Side-chain swaps in a minibinder against cobalamin adenosyltransferase

A phenylalanine on a loop of the target, cobalamin adenosyltransferase, presents its ring amid a mixture of nonpolar and charged side chains. A helical minibinder of 93 residues is modelled against this site.

Target sequence: MTELTYSFQQNTVTLDLAKKMLEKAEEKGKELGMKFAISIVDKAGNLKAFSAMDGAPVLALEIAQNKAFSAAAYNRATHEWYDRLKDDPPLMEGLVHTNRLVIFGGGYPIQLNGECIGGIGVSGGHYTHDMQVCEAALELLAETVKEA

Starting binder: GIRNLDSVFEALNRLGTRPLTREEFDEFFRSAPAARRAYTAAEAALQLLEVAEERYGADSPEGRRFRRFYRREERRFIRILLASAEEWIRARQ

Backbone model:
Amino acid sequence: MTELTYSFQQNTVTLDLAKKMLEKAEEKGKELGMKFAISIVDKAGNLKAFSAMDGAPVLALEIAQNKAFSAAAYNRATHEWYDRLKDDPPLMEGLVHTNRLVIFGGGYPIQLNGECIGGIGVSGGHYTHDMQVCEAALELLAETVKEA
Amino acid sequence: GIRNLDSVFEALNRLGTRPLTREEFDEFFRSAPAARRAYTAAEAALQLLEVAEERYGADSPEGRRFRRFYRREERRFIRILLASAEEWIRARQ
Repeated sequence: MTELTYSFQQNTVTLDLAKKMLEKAEEKGKELGMKFAISIVDKAGNLKAFSAMDGAPVLALEIAQNKAFSAAAYNRATHEWYDRLKDDPPLMEGLVHTNRLVIFGGGYPIQLNGECIGGIGVSGGHYTHDMQVCEAALELLAETVKEA
Repeated sequence: GIRNLDSVFEALNRLGTRPLTREEFDEFFRSAPAARRAYTAAEAALQLLEVAEERYGADSPEGRRFRRFYRREERRFIRILLASAEEWIRARQ
């Protein structure tokens, strides 16, 4: 007789980690001389923590949230979409108009022990700078896990 | 181009019917979801073009294809931006 299961457990980013990641991202933004919006979403894609550096462009606030959401929802860095889309023009042209989906750089899944526990999104500069800010925050997690 | 909001602000003020202050632009753009969605689509197209140009060259078939796509999305964004700004200005008069 096969037993039916009703639910399963998933891990999600804590507020403590999210706040430390925001602080590291802000530090990187200051190092770059740039102003960013920085968003952390939980495993379900809901806003967990958000920081808008003073002077961050108004568009960056929404885009950073959408980058974080996209990365968590697909467990895929937003810059990785190019290789999926380069040979599928109908998909590419459809997806660039899909609400909340961001297919350009600056969003990363937050991963712990091979599991996606949320997403980080950064906007305010050229996407390569947005990616550097994300990567600084992710390096904090990697360093903290290694030392634990 | 449309690489950042400063460029968008400059384009709107060059092409629109009356210039906005930066504070007005920020308020307008925050209240203009169609313009923001169109910007995001154009930025995505630009990033795809930049990757194609890096990998294959600007004069490659891939570079030219993505450049045509980006130019189409850029024109769409500018049209929506100007229409949205005109509506916003009219609503405040």

All structures and effects described here are computed predictions about the interface, and none is measured. Each candidate makes one swap in the current lead, the best design so far, and is compared with it.

1. The swap p.Leu5Gln alters binder helix 1, where the leucine rests against target Leu59. This candidate is predicted to bind more tightly than the starting design. Gln5 lies against target Pro57 instead. A polar side chain may suit this spot better than a purely nonpolar one, although the shifted contact alone does not explain the gain. The candidate becomes the current lead.

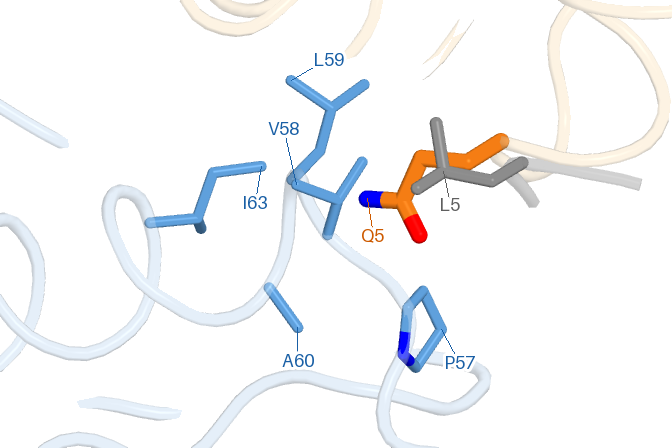
Close-up of p.Leu5Gln, with the old side chain in gray, the new one in orange, and target residues including Pro57, Val58 and Leu59 in blue. In every panel, a dashed line is a polar contact in that particular model; some don't hold up in repeat predictions, and the text doesn't count them.

2. In binder helix 2, p.Asp26Tyr replaces an aspartate that touches target Val58. In this model, the swap appears to leave the binder no better or worse at binding. Tyrosine meets the same valine, so the larger side chain seems to find nothing more to hold. Asp26 stays.

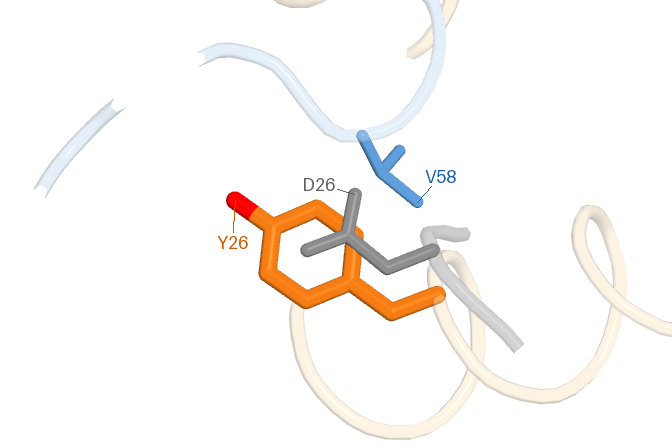
The swap p.Asp26Tyr beside target Val58.

3. In binder helix 4, p.Phe69Leu removes a ring that lies across target Met92, Glu93 and Val96. The swap leaves a weaker predicted binder. Leucine reaches only Met92, which suggests that being nonpolar is not enough and that the ring's shape matters. Phe69 is kept.

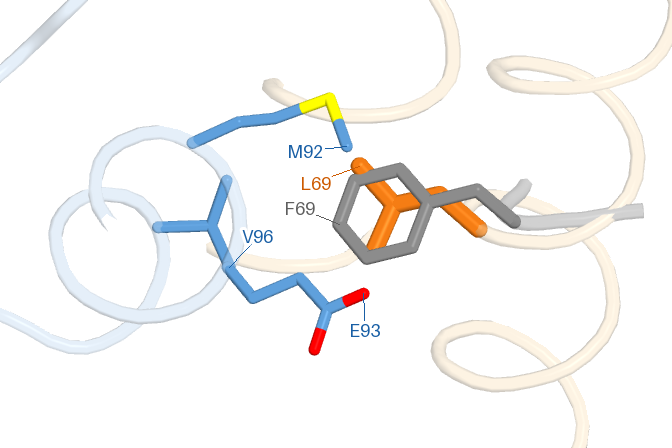
The swap p.Phe69Leu with target Met92, Glu93 and Val96.

4. The binder is changed by p.Arg30Leu in helix 2, where the arginine only grazes target Val58. What follows for computed binding is no net effect. Leucine makes fuller contact with the valine, but this small nonpolar patch apparently adds little. The current lead is unchanged.

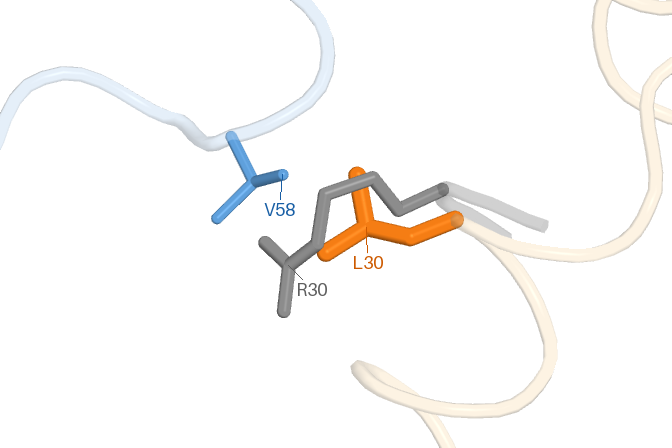
The swap p.Arg30Leu next to target Val58.

5. The swap p.Gln5Glu puts a charge on the helix 1 residue that touches target Pro57. Predicted engagement of the target persists unchanged. Glu5 contacts target Pro57, Val58 and Leu59 and forms hydrogen bonds to the backbone of Val58 and Leu59. The cost of stripping water from a carboxylate may cancel what those bonds provide. Gln5 is carried forward.

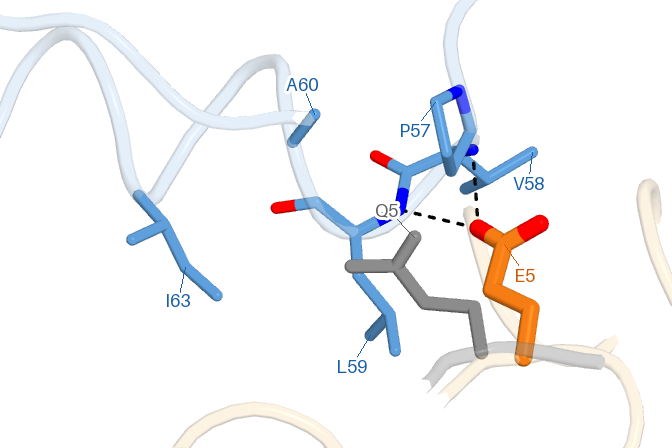
The swap p.Gln5Glu with target Pro57, Val58, Leu59 and their neighbours.

6. In binder helix 3, p.Tyr39Glu replaces a tyrosine that covers target Leu59 and Ile63. This candidate is expected to bind more loosely. Glutamate keeps the contact with Leu59 but loses Ile63, and a charged group is probably a poor substitute for a ring over these aliphatic side chains. Tyr39 remains.

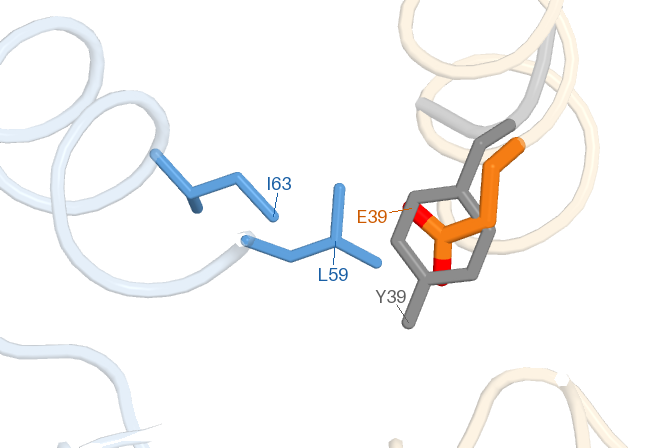
The swap p.Tyr39Glu facing target Leu59 and Ile63.

7. The swap p.Ala44Met enlarges a helix 3 residue nestled against target Val96, Ile103 and Phe104. In this model, it appears to leave the binder worse at binding. Methionine keeps those partners and adds target Val102, while binder Gln5 loses touch with target Pro57. A plausible reading is that bulk in a snug space shifts the binder, so an added local contact can carry a cost elsewhere. Ala44 is retained.

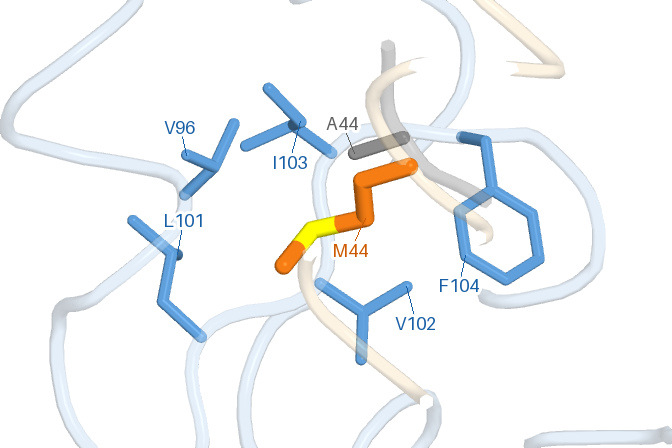
The swap p.Ala44Met among target residues including Val96, Val102, Ile103 and Phe104.

8. With p.Arg30Met, the helix 2 arginine that brushes target Val58 becomes a flexible nonpolar residue. The swap leaves an equally good binder by prediction. Methionine settles against Val58, and binder Leu48 picks up contact with target Ile103. As with leucine here, closer contact with the valine seems to count for little. Arg30 stays.

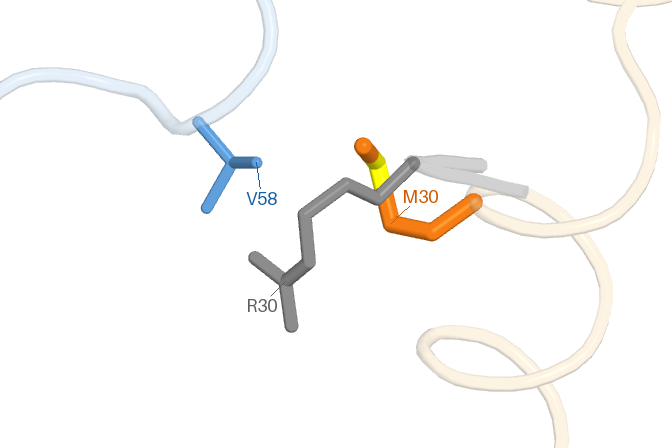
The swap p.Arg30Met beside target Val58.

9. The binder is changed by p.Arg72Lys in helix 4, where the arginine forms a salt bridge with target Glu93. There is no net effect on modelled binding. Lysine keeps the positive charge but hardly reaches the glutamate, so either the bridge contributes little or a nearby charge is enough. The current lead keeps Arg72.

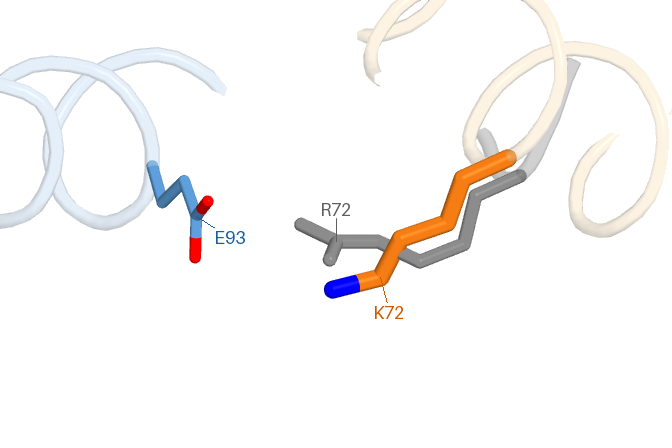
The swap p.Arg72Lys opposite target Glu93.

10. The swap p.Phe69Tyr adds a hydroxyl to the helix 4 ring that spans target Met92, Glu93 and Val96. Predicted engagement of the target wanes. Tyrosine holds Met92 and Glu93 but loses Val96, perhaps because accommodating the hydroxyl displaces the ring. Leucine also loses Val96, which points to that contact as a likely reason to prefer phenylalanine. Phe69 is kept.

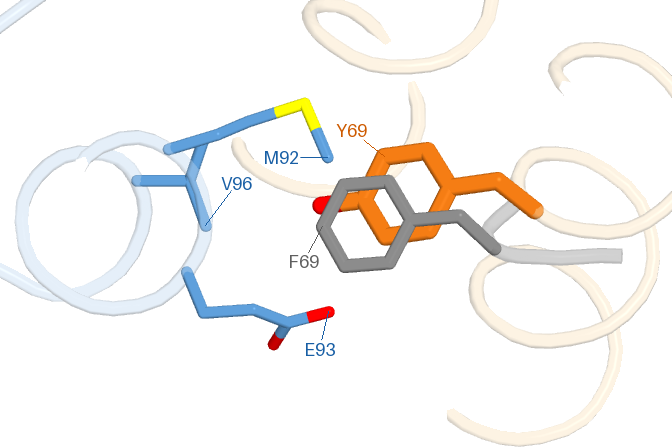
The swap p.Phe69Tyr with target Met92, Glu93 and Val96.

11. In binder helix 3, p.Arg55Met replaces an arginine that leans on target Tyr82 and pairs its charge with target Asp83. This candidate is predicted to bind more loosely. Methionine preserves the tyrosine contact but cannot form the salt bridge, whose loss is the likely cause. Arg55 remains.

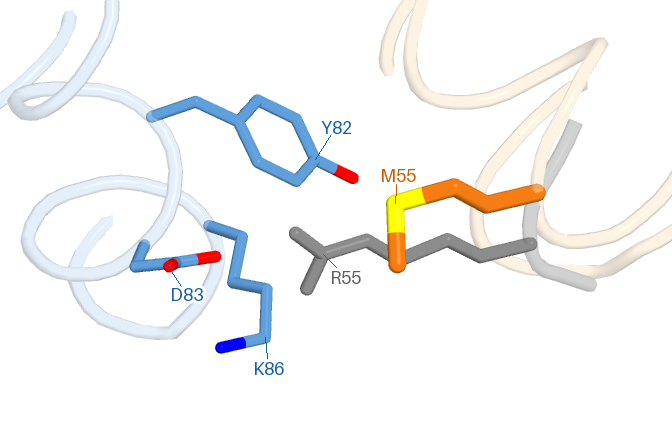
The swap p.Arg55Met near target Tyr82, Asp83 and Lys86.

12. The swap p.Arg36Ile replaces another helix 3 arginine, which touches target Leu59 and Glu62 and forms a salt bridge with the latter. In this model, the binder appears no better or worse at binding. Isoleucine retains only an uncharged contact with Glu62. The contacts do not explain why this bridge seems dispensable when that of Arg55 does not. Arg36 stays.

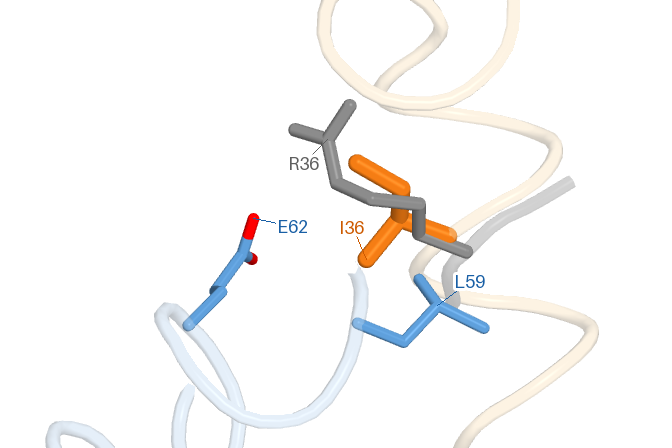
The swap p.Arg36Ile alongside target Leu59 and Glu62.

13. In binder helix 3, p.Gln47Phe replaces a glutamine that contacts target Phe104 and Tyr127 and forms a hydrogen bond to the backbone of target Gly105. The swap leaves a far stronger predicted binder. Phenylalanine gives up that bond but sits among target His79, Tyr82, Ile103, Phe104 and Tyr127. Elsewhere, binder Leu48 gains contact with target Ile103, binder Ala41 loses target Val96, and binder Glu73 comes near the like charge of target Glu93. Filling a largely aromatic pocket with a ring probably outweighs the costs. This candidate becomes the current lead.

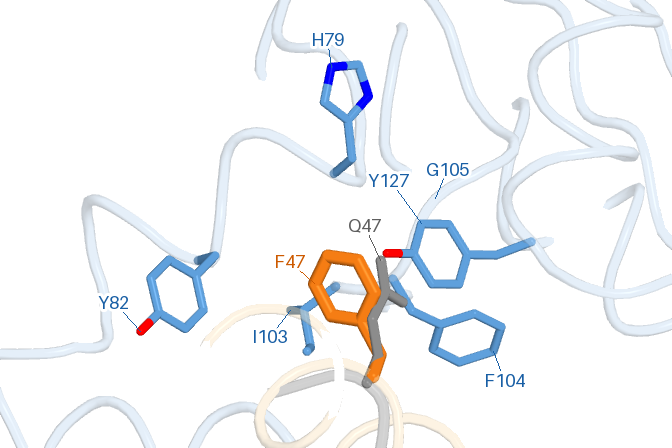
The swap p.Gln47Phe amid target His79, Tyr82, Ile103, Phe104, Gly105 and Tyr127.

14. The binder is changed by p.Glu43Gln in helix 3, where the glutamate lies against target Phe104. What follows is an enhancement of predicted binding. Glutamine touches the same ring, and binder Gln5 gains a hydrogen bond to the backbone of target Val58. A neutral amide is plausibly easier than a carboxylate to place against a nonpolar ring, though the distant bond may also contribute. Gln43 joins Gln5 and Phe47 in the current lead.

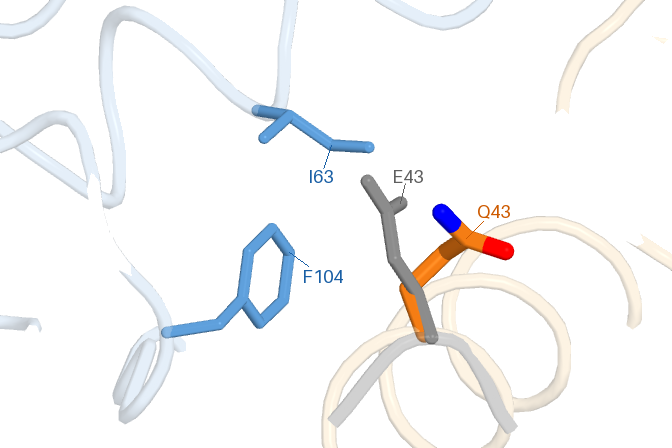
The swap p.Glu43Gln with target Ile63 and Phe104.

15. The swap p.Leu48Phe enlarges a helix 3 residue in contact with target Tyr82, Met92 and Ile103. Computed engagement of the target is essentially unchanged. The ring keeps these partners and reaches target Leu85, but binder Ala52 parts from target Tyr82, so gain and loss may balance. Leu48 is retained.

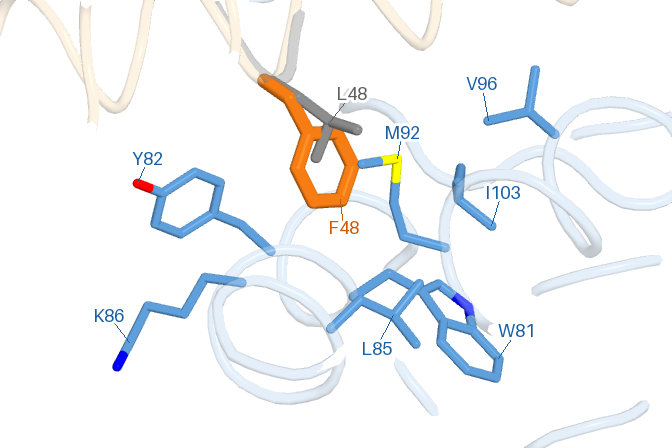
The swap p.Leu48Phe among target residues including Tyr82, Leu85, Met92 and Ile103.

16. In binder helix 4, p.Phe66Tyr alters a ring that touches target Tyr82, Lys86 and Met92. This candidate is predicted to bind much like the current lead. Tyrosine contacts target Glu93 instead. Binder Arg65 gains a salt bridge to Glu93 and contact with target Pro89, and binder Phe25 meets target Val58. Meanwhile, binder Ala44 loses target Ile103, and binder Phe47 and Ala52 lose Tyr82. The rearrangement looks like an even trade, and Phe66 stays.

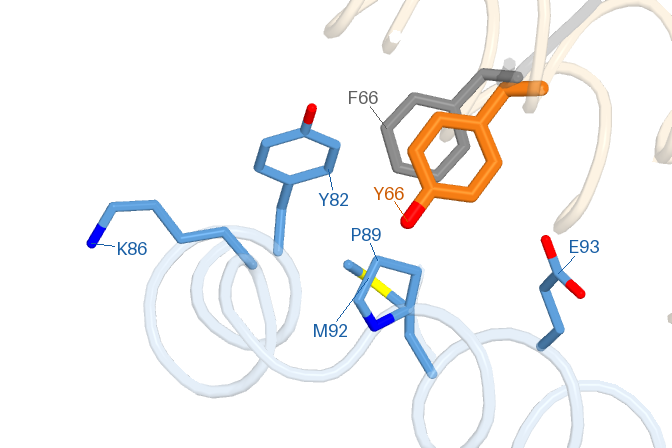
The swap p.Phe66Tyr with target Tyr82, Lys86, Pro89, Met92 and Glu93.

The best design overall is candidate 14, which carries p.Leu5Gln + p.Glu43Gln + p.Gln47Phe. It is predicted to bind far better than the start, and its interface is modelled with confidence.

Final binder: GIRNQDSVFEALNRLGTRPLTREEFDEFFRSAPAARRAYTAAQAALFLLEVAEERYGADSPEGRRFRRFYRREERRFIRILLASAEEWIRARQ

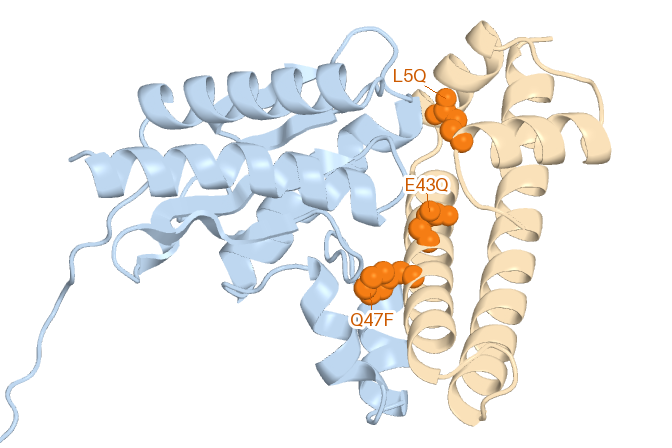
The whole final complex, with the target in pale blue, the binder in pale orange and the side chains that differ from the start as orange spheres.

For this target, the predictions favor a largely nonpolar face built on binder helices 3 and 4. The largest gain comes from phenylalanine at binder position 47, in the pocket lined by target His79, Tyr82, Ile103, Phe104 and Tyr127. Nearby, they favor neutral glutamine at 43 against target Phe104 and a small residue at 44. Further support comes from tyrosine at 39 over target Leu59 and Ile63, phenylalanine at 69 reaching target Val96, arginine at 55 paired with target Asp83, and glutamine or glutamate at 5 beside target Pro57.

Binder positions 26, 30, 36, 48, 66 and 72 tolerate the swaps tried without predicted gain. The predictions argue against a negative charge at 39 or 43, methionine's bulk at 44, loss of the positive charge at 55, and leucine or tyrosine in place of the phenylalanine at 69.